The target was a PemK/MazF family toxin from a type II toxin-antitoxin system in an unclassified Lactobacillus, and the sequence used may be just one domain of it. Its binding site combined a largely hydrophobic stretch of helix and strand with neighboring loops and a cluster of positive charges.

Target sequence: MTTNFNVNDIVDAYVTYFEGEGGKRRPVLVVGRDNDTVDVLKITSKYEGKSKSVKAHRYPLKDWQIEGLSKSSYVDIMAIQKLYIPEQRYMIKRGTITDDDLEGLAKFITKYA

Starting design, a 74-residue minibinder: DEEDDDDDDDDKFFSGNFSNFDGMDPKIRKALKKLRDLVEKNDKEEIKKFLKEYDNPNFRPFAQILLSAHEKKS

Backbone model:
């Protein structure tokens, strides 16, 4: 029913705000899944003008064009969310992270080690 | 395309499990160091044991990324 996207896919989904009510639809990277849930990281186009702290956790996707994004985009490794698939009105696959970006993202994360 | 707008208030987008901290949560940072070492050694049995012992929803996404990248390097 809702298993046509997998780990490493980039999808559009509804992501809730941390504080208050509401949310918005935005691209996310699927980084885990169970039967009815997916774990995602936020993808954003914002980078310039951000503090060093914010930039330190935003990985710049190299192949964003073929990954289905319309702008230079970043994976925010500090913005983890678990989505309950049946509560999503719809999720739409944009693409899949490339092997180069997957490797780059993994290296980016380990520098926090 | 337009769903990739400029909404970028980081404290607006984490929910449930808080991951926006000054640096990484020390427990998650320690777990990442352990997993990185096991992956570099290619110790699949110890990797399985470690992931079974440490089941943290804020760690699982990072673990999946490291494991996926490791499998692609082979």
């Amino acid at each position: 029913m809702t298993t046509n996207f997998n780990v490493n896919d980039i999808v559009d989904a509804y992501v809730t705000y941390f504080e208050g009510e509401g949310g918005k639809r935005r691209p996310v990277l699927v980084v885990g899944r169970d039967n009815d849930t997916v774990d995602v990281l936020k993808i954003t186009s914002k980078y310039e003008g951000k503090s060093k702290s914010v930039k330190a956790h935003r990985y710049p996707l190299k192949d964003w064009q073929i990954e289905g994004l319309s702008k230079s985009s970043y994976v925010d490794i500090m913005a983890i969310q678990k989505l309950y698939i049946p509560e999503q009105r719809y999720m739409i696959k944009r693409g899949t992270i490339t092997d180069d970006d997957l490797e780059g993202l993994a290296k980016f994360i380990t520098k926090y080690a | 395309d337009e769903e990739d707008d400029d909404d970028d208030d980081d404290d607006k987008f984490f929910s449930g499990n808080f991951s926006n901290f000054d640096g990484m949560d020390p427990k998650i940072r320690k777990a990442l160091k352990k997993l990185r070492d096991l992956v570099e050694k290619n110790d699949k049995e110890e990797i399985k044991k470690f992931l079974k012992e440490y089941d943290n929803p804020n760690f699982r996404p990072f673990a999946q990324i490291l494991l996926s990248a490791h499998e692609k390097k082979s």

At the start, the binder's acidic N-terminal tail reached the target's K24, K42, K50 and R58. Its first and third helices lay against the target's C-terminal helix, around L102 to T110, and the third also covered the target's V31 and I80.

Nothing here was measured: the structures were computed, and every change in binding reflects how a prediction model scored the interface. Each mutant was built from the best design so far, the incumbent, and compared with it.

## Mutant 1: G23V

G23V ranked better than the starting design and became the incumbent. Glycine in this binder loop had only grazed the target's M78. Valine rested against the target's H57 and Y112, and its backbone hydrogen-bonded to H57. A branched side chain probably both supplied nonpolar surface and steadied the loop. Elsewhere, binder N58 gained hydrogen bonds to the backbone of target I77 and M78.

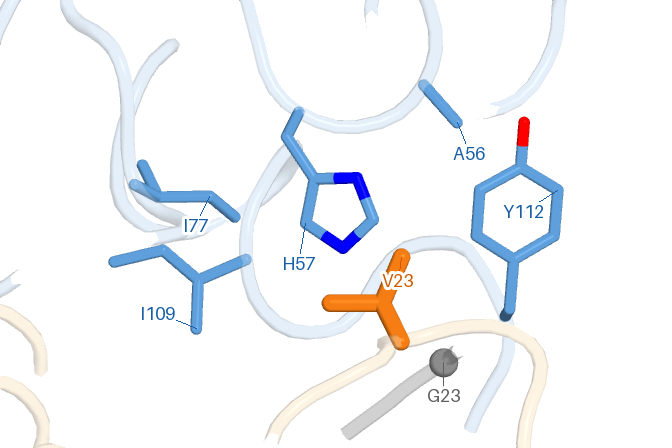
G23V, with the old side chain in gray, the new one in orange, and target residues including H57 and Y112 in blue. These views use one predicted model apiece and draw its polar contacts as dashes; the text follows the consensus of the predictions, so the two can differ.

## Mutant 2: Q64N

With Q64N, predicted affinity decreased. Glutamine in the third helix had sat loosely by the target's V7 and V31, and the shorter asparagine hydrogen-bonded to the V31 backbone. Binder N58, however, lost its hold on target I77, M78 and I80, which may have outweighed the new bond.

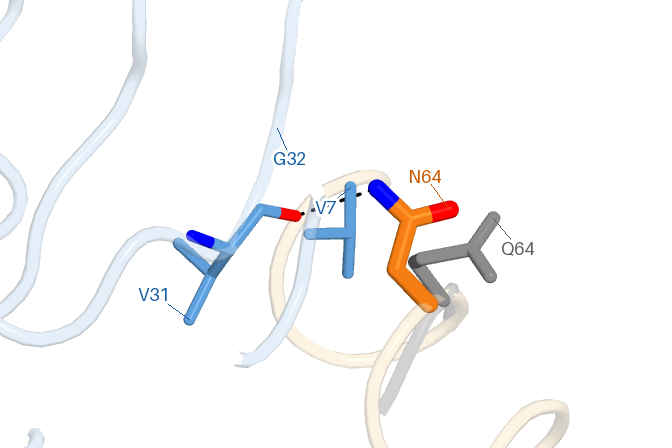
Q64N beside the target's V7, V31 and G32.

## Mutant 3: F14H, L32M, F62W

F14H, L32M and F62W together were far inferior by the score. Histidine kept little of F14's light contact, methionine only skimmed the target's I109 where leucine had nestled, and tryptophan traded target L41 for I80. The binder shifted, and its V23 left target H57 and Y112. No single edit could be blamed from this mutant.

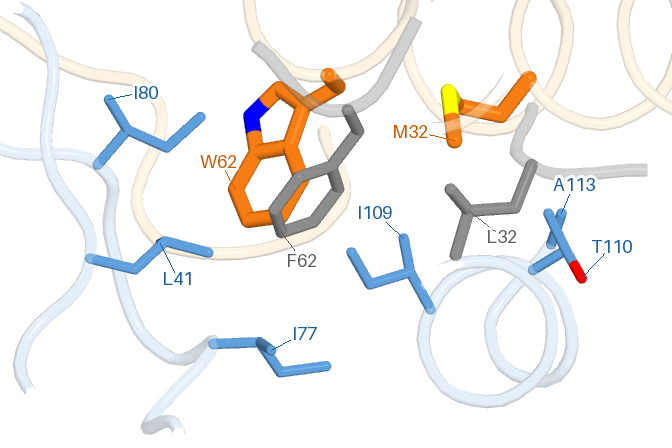
F62W and L32M near the target's L41, I77, I80 and I109.

## Mutant 4: L32M

On its own, L32M ranked far worse. This first-helix residue still met the target's I109, so its own contacts did not explain the drop. Binder V23 again parted from target H57, suggesting that the longer, more flexible methionine disturbed the neighboring loop.

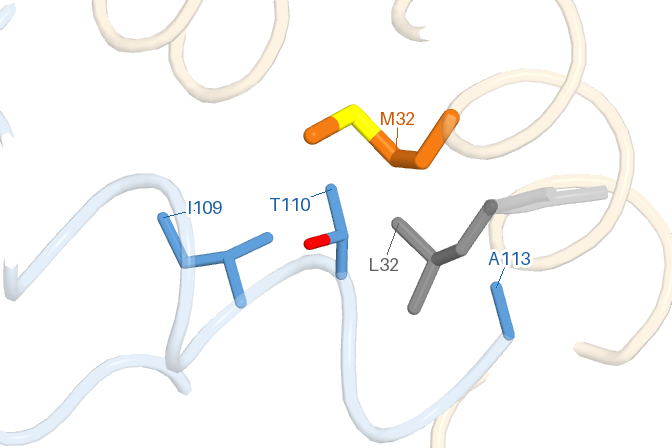
L32M with the target's I109, T110 and A113.

## Mutant 5: D11S, F62W, A69H

Predicted affinity fell sharply with D11S, F62W and A69H. Neither residue at position 11 held the target. Tryptophan again exchanged target L41 for I80, while histidine lay against target E103 in place of alanine's L102. Extra bulk on the third helix may have spoiled its fit, and binder V23 came away from H57.

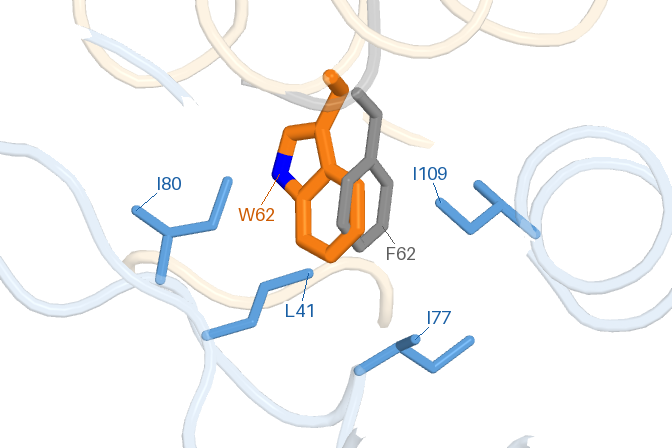
F62W among the target's L41, I77, I80 and I109.

## Mutant 6: D22S

D22S was inferior by the score. The loop aspartate had brushed the target's H57, whereas serine touched target M78 and hydrogen-bonded to its backbone. The binder moved, and neighboring V23 swapped H57 for target I77, apparently a poor trade.

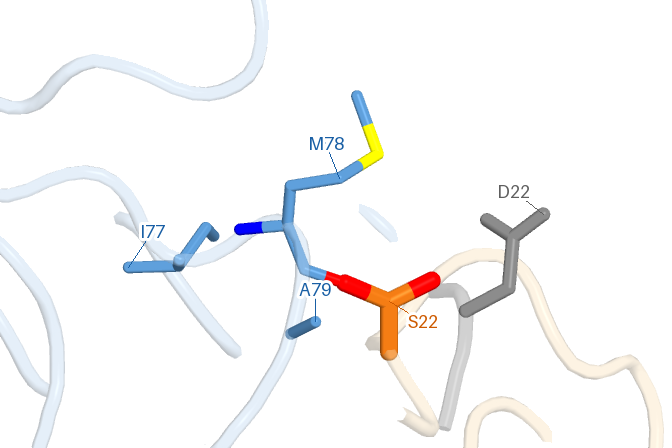
D22S near the target's I77, M78 and A79, with the old binder laid onto the new pose.

## Mutant 7: D4S, N17L, F62L

The combination of D4S, N17L and F62L ranked worse. Serine gave up a faint contact with the target's basic K24 to R26 stretch, and L17 lost asparagine's contact with target F18. L62 kept phenylalanine's hydrophobic partners and added target I80, yet binder V23 lost H57.

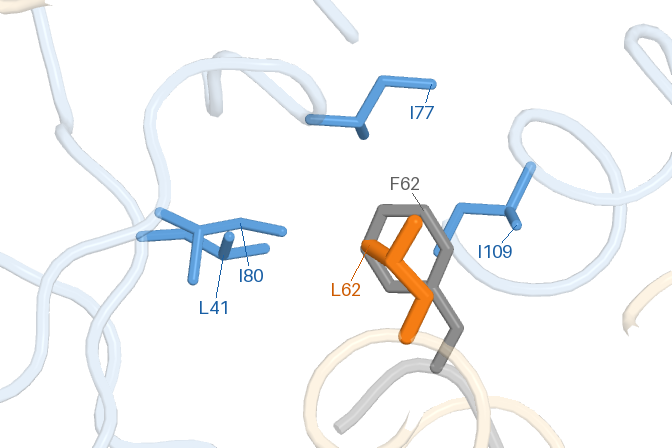
F62L with the target's L41, I77, I80 and I109.

## Mutant 8: D4P, D6E, D9E

D4P, D6E and D9E brought a large decrease in predicted affinity. Binder D6 had formed a salt bridge with target K46, but neither E6 nor P4 found a steady partner, and E9 drifted from target K50 toward Y17. The pose changed and binder V23 lost H57. Keeping most of the tail's charge did not keep its contacts.

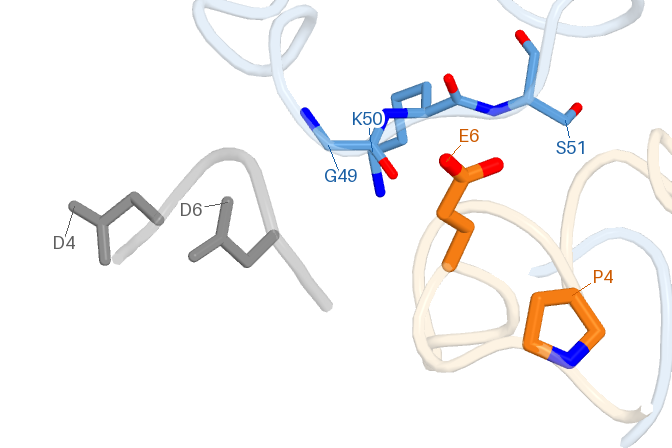
D6E and D4P near the target's G49, K50 and S51, with the old binder superimposed on the new pose.

## Mutant 9: R36L

R36L ranked much worse. Both side chains leaned on the target's T110 from the first helix, so local contacts offered little explanation. A long, charged residue may suit this spot better than a hydrophobic one. Farther off, binder V23 and N58 loosened their grip on target H57 and I77.

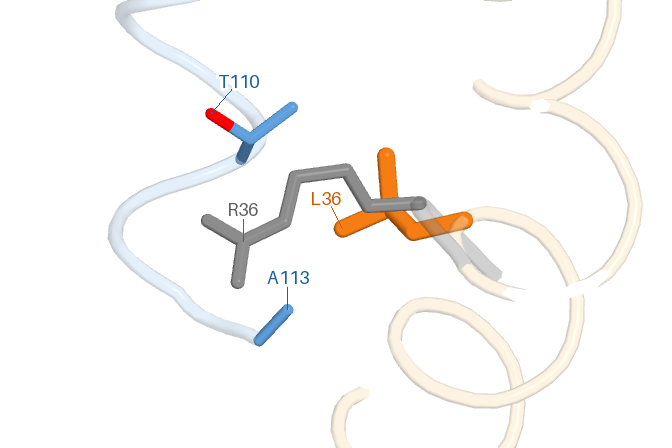
R36L beside the target's T110 and A113.

## Mutant 10: D8E, P57Y, N58H

By the score, D8E, P57Y and N58H made a far inferior design. Where proline had just reached target I80, tyrosine hydrogen-bonded to target D39 and lay against K82. But E8 lost aspartate's salt bridges to target R26 and K42, and H58 lacked asparagine's bonds to the I77 and M78 backbone. Binder V23 also slipped off H57.

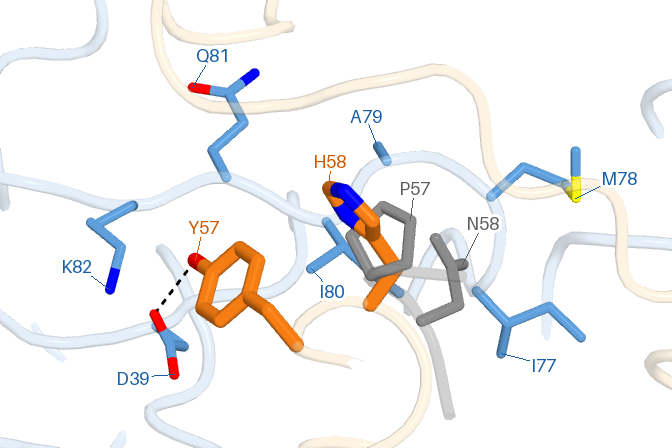
N58H and P57Y near the target's D39, I77, M78, I80 and K82.

## Mutant 11: D7E, D8E, V23N

Predicted affinity decreased with D7E, D8E and V23N. E7 replaced a hydrogen bond to target Y17 with a salt bridge to K50, and E8 again went unpaired. In the shifted pose, polar N23 kept none of valine's contacts with target H57 and Y112, consistent with a preference for a nonpolar side chain there.

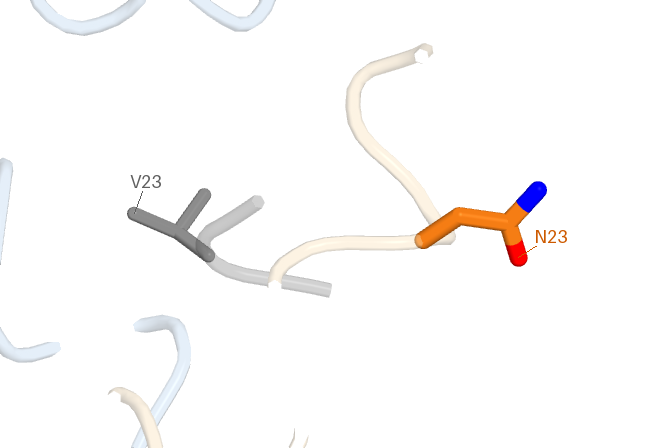
V23N, with the old binder laid onto the new pose and no target residue close enough to draw.

## Mutant 12: D11Y, F13K, P61V

D11Y, F13K and P61V were superior by the score, and this mutant became the incumbent. D11 had had no lasting partner, but tyrosine settled against the target's F18 and M78 and hydrogen-bonded to its R58 and D76. A ring tipped with a hydroxyl suits such a mixed surface. K13 shed phenylalanine's light contacts, and V61 covered target V31 and I80 as proline had. Binder N58 lost its bonds to the target backbone. Tyrosine was the most visible gain, though the edits were not tested separately.

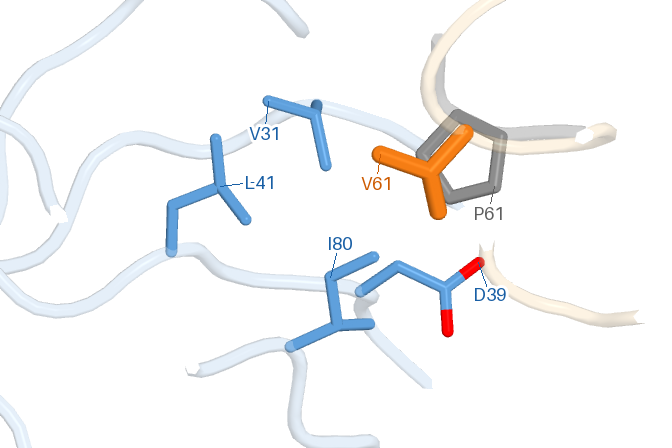
P61V with the target's V31, D39, L41 and I80.

## Mutant 13: D7E, Y11F, N58S

D7E, Y11F and N58S ranked worse than the new incumbent. Lacking the hydroxyl, F11 lost tyrosine's hydrogen bonds and its ring contacts too, suggesting that the bonds had held the ring in place. The other edits may have contributed: S58 had a looser fit to target I80, and E7 came only lightly against target K50.

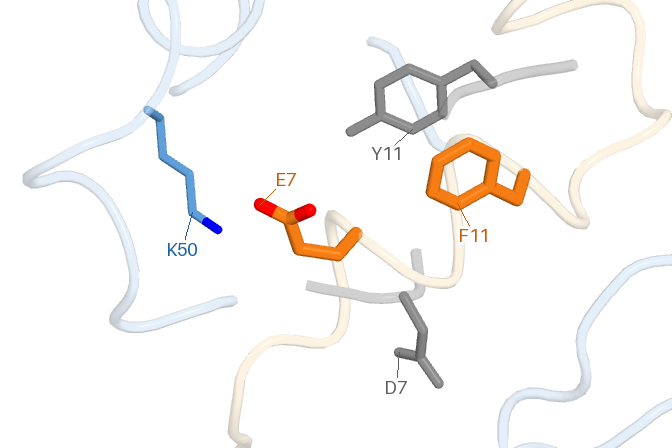
Y11F and D7E with the target's K50, the old binder overlaid on the new pose.

## Mutant 14: R36K, N58H, Q64N

R36K, N58H and Q64N left predicted affinity about the same, so the incumbent stayed. Lysine kept arginine's positive charge and its contact with target T110. H58 remained on target I80 and bonded to the M78 backbone, while N64 bonded to the V31 backbone. Q64N had ranked worse alone, so its effect seemed to depend on context.

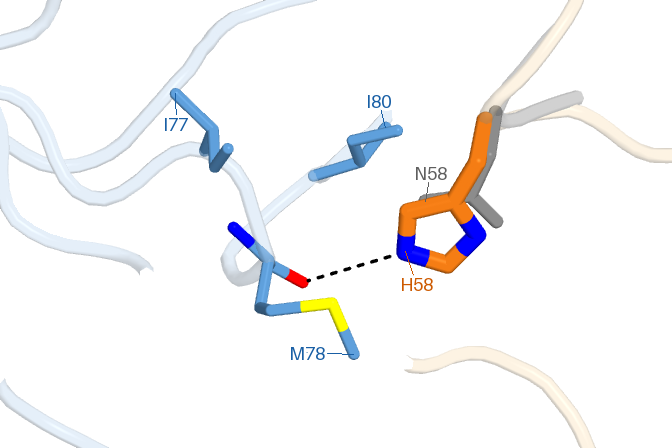
N58H beside the target's I77, M78 and I80.

## Mutant 15: D6E

D6E ranked about level with the incumbent and was not kept. Aspartate now only grazed the target's K46, so little was probably lost when glutamate found no partner. The salt bridge from binder D8 to target K42 also disappeared without evident cost.

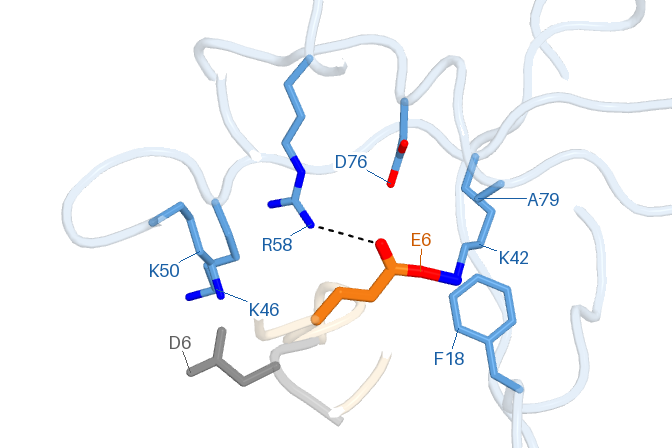
D6E with target residues including K42, K46 and K50.

## Mutant 16: I65V, L66Y, A69V

With I65V, L66Y and A69V, predicted affinity dropped steeply. All lay on the third helix. V65 kept isoleucine's partners and added target A106, Y66 exchanged target I109 for T110, and V69 stayed on target L102. These modest changes did not account for the drop, though the new shapes may have fitted the target's helix less snugly.

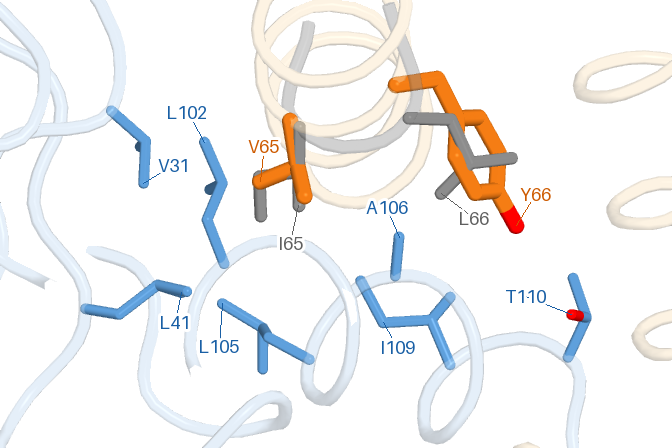
I65V and L66Y against target residues including V31, L105, A106, I109 and T110.

## Mutant 17: D5K, N17D, R36K

D5K, N17D and R36K were roughly neutral by the score and were set aside. K5 lost aspartate's contact with target K46, as might be expected of like charges. Position 17 stayed clear of the target, and K36 again met T110. Salt bridges from binder D8 and D9 vanished, suggesting they mattered little in this design.

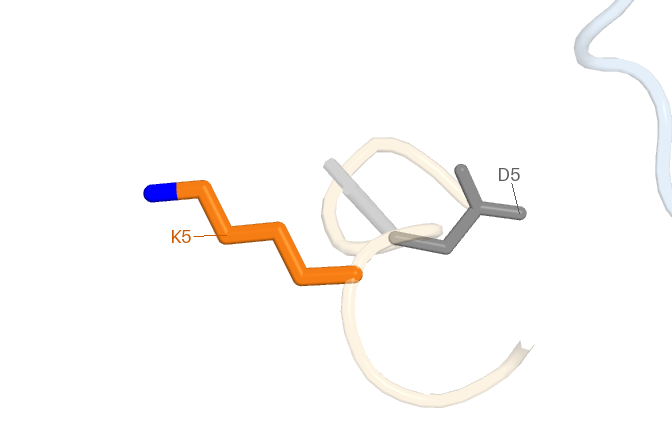
D5K, with the old binder superimposed on the new pose and no target residue near enough to show.

## Mutant 18: E2D, F21Y, L66N

E2D, F21Y and L66N ranked far worse. The binder could not be placed reliably, leaving its new contacts unknown. E2 had only skimmed target S70, and F21 target H57 and M78, whereas L66 had sat against target A106 and I109. A polar asparagine on that hydrophobic face was a plausible but unisolated cause.

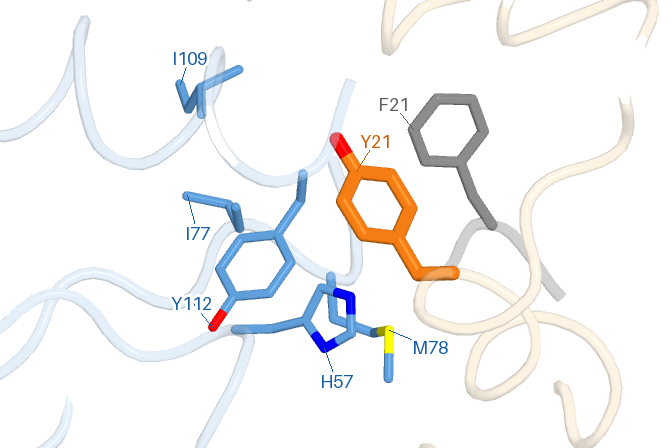
F21Y near the target's H57, I77, M78, I109 and Y112.

## Mutant 19: K72E

K72E made little difference to predicted affinity and was not carried forward. Late in the third helix, lysine had formed a salt bridge with target D99. Glutamate stayed against D99 despite the like charge, so this pairing apparently contributed little.

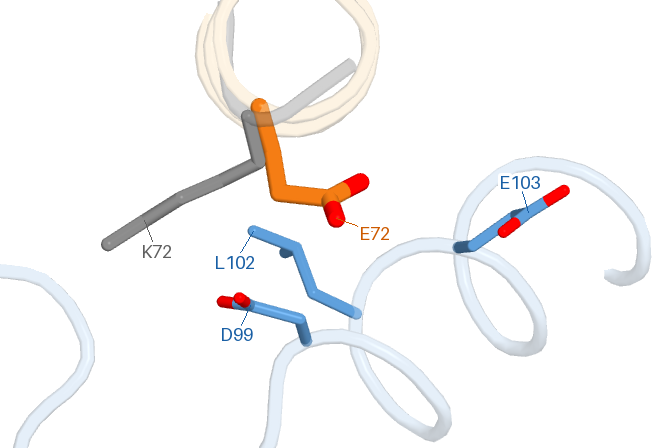
K72E beside the target's D99, L102 and E103.

## What the target wants

The best design was mutant 12, which carried G23V, D11Y, F13K and P61V and ranked far better than the start, with a confidently predicted interface.

Final sequence: DEEDDDDDDDYKKFSGNFSNFDVMDPKIRKALKKLRDLVEKNDKEEIKKFLKEYDNPNFRVFAQILLSAHEKKS

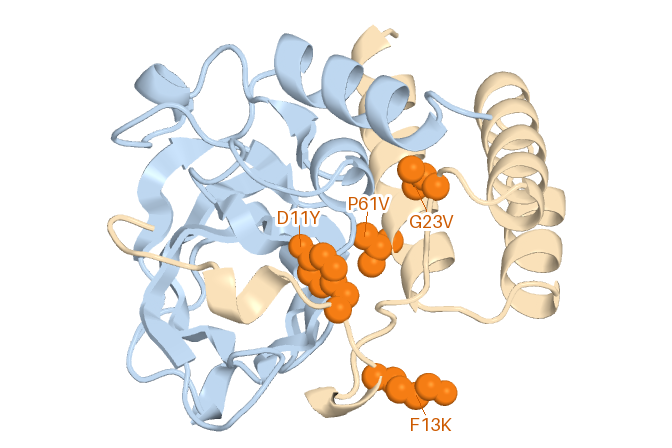
The final complex, with the target in pale blue, the binder in pale orange and side chains that differ from the start as orange spheres.

The predictions favored a hydrophobic third helix, with binder V61, F62, I65, L66 and A69 covering the target's V31, I77, I80, L102, L105, A106 and I109. Mutants that altered positions 62, 65, 66 or 69 all ranked worse, although each carried several edits. On the first helix, leucine was preferred to methionine at 32, and position 36 appeared to need a long, basic side chain.

In the loops, the predictions favored valine at binder position 23, against target H57 and Y112, and tyrosine at 11, where the ring met target F18 and M78 and the hydroxyl could reach R58 and D76. The acidic tail complemented the target's positive cluster, but its individual salt bridges seemed dispensable in the final design, as did that of binder K72.

The changes to avoid, by these predictions, were added bulk or polarity on the third helix's hydrophobic face, leucine at 36, and anything that pulled binder V23 away from target H57, a loss shared by many lower-ranked mutants.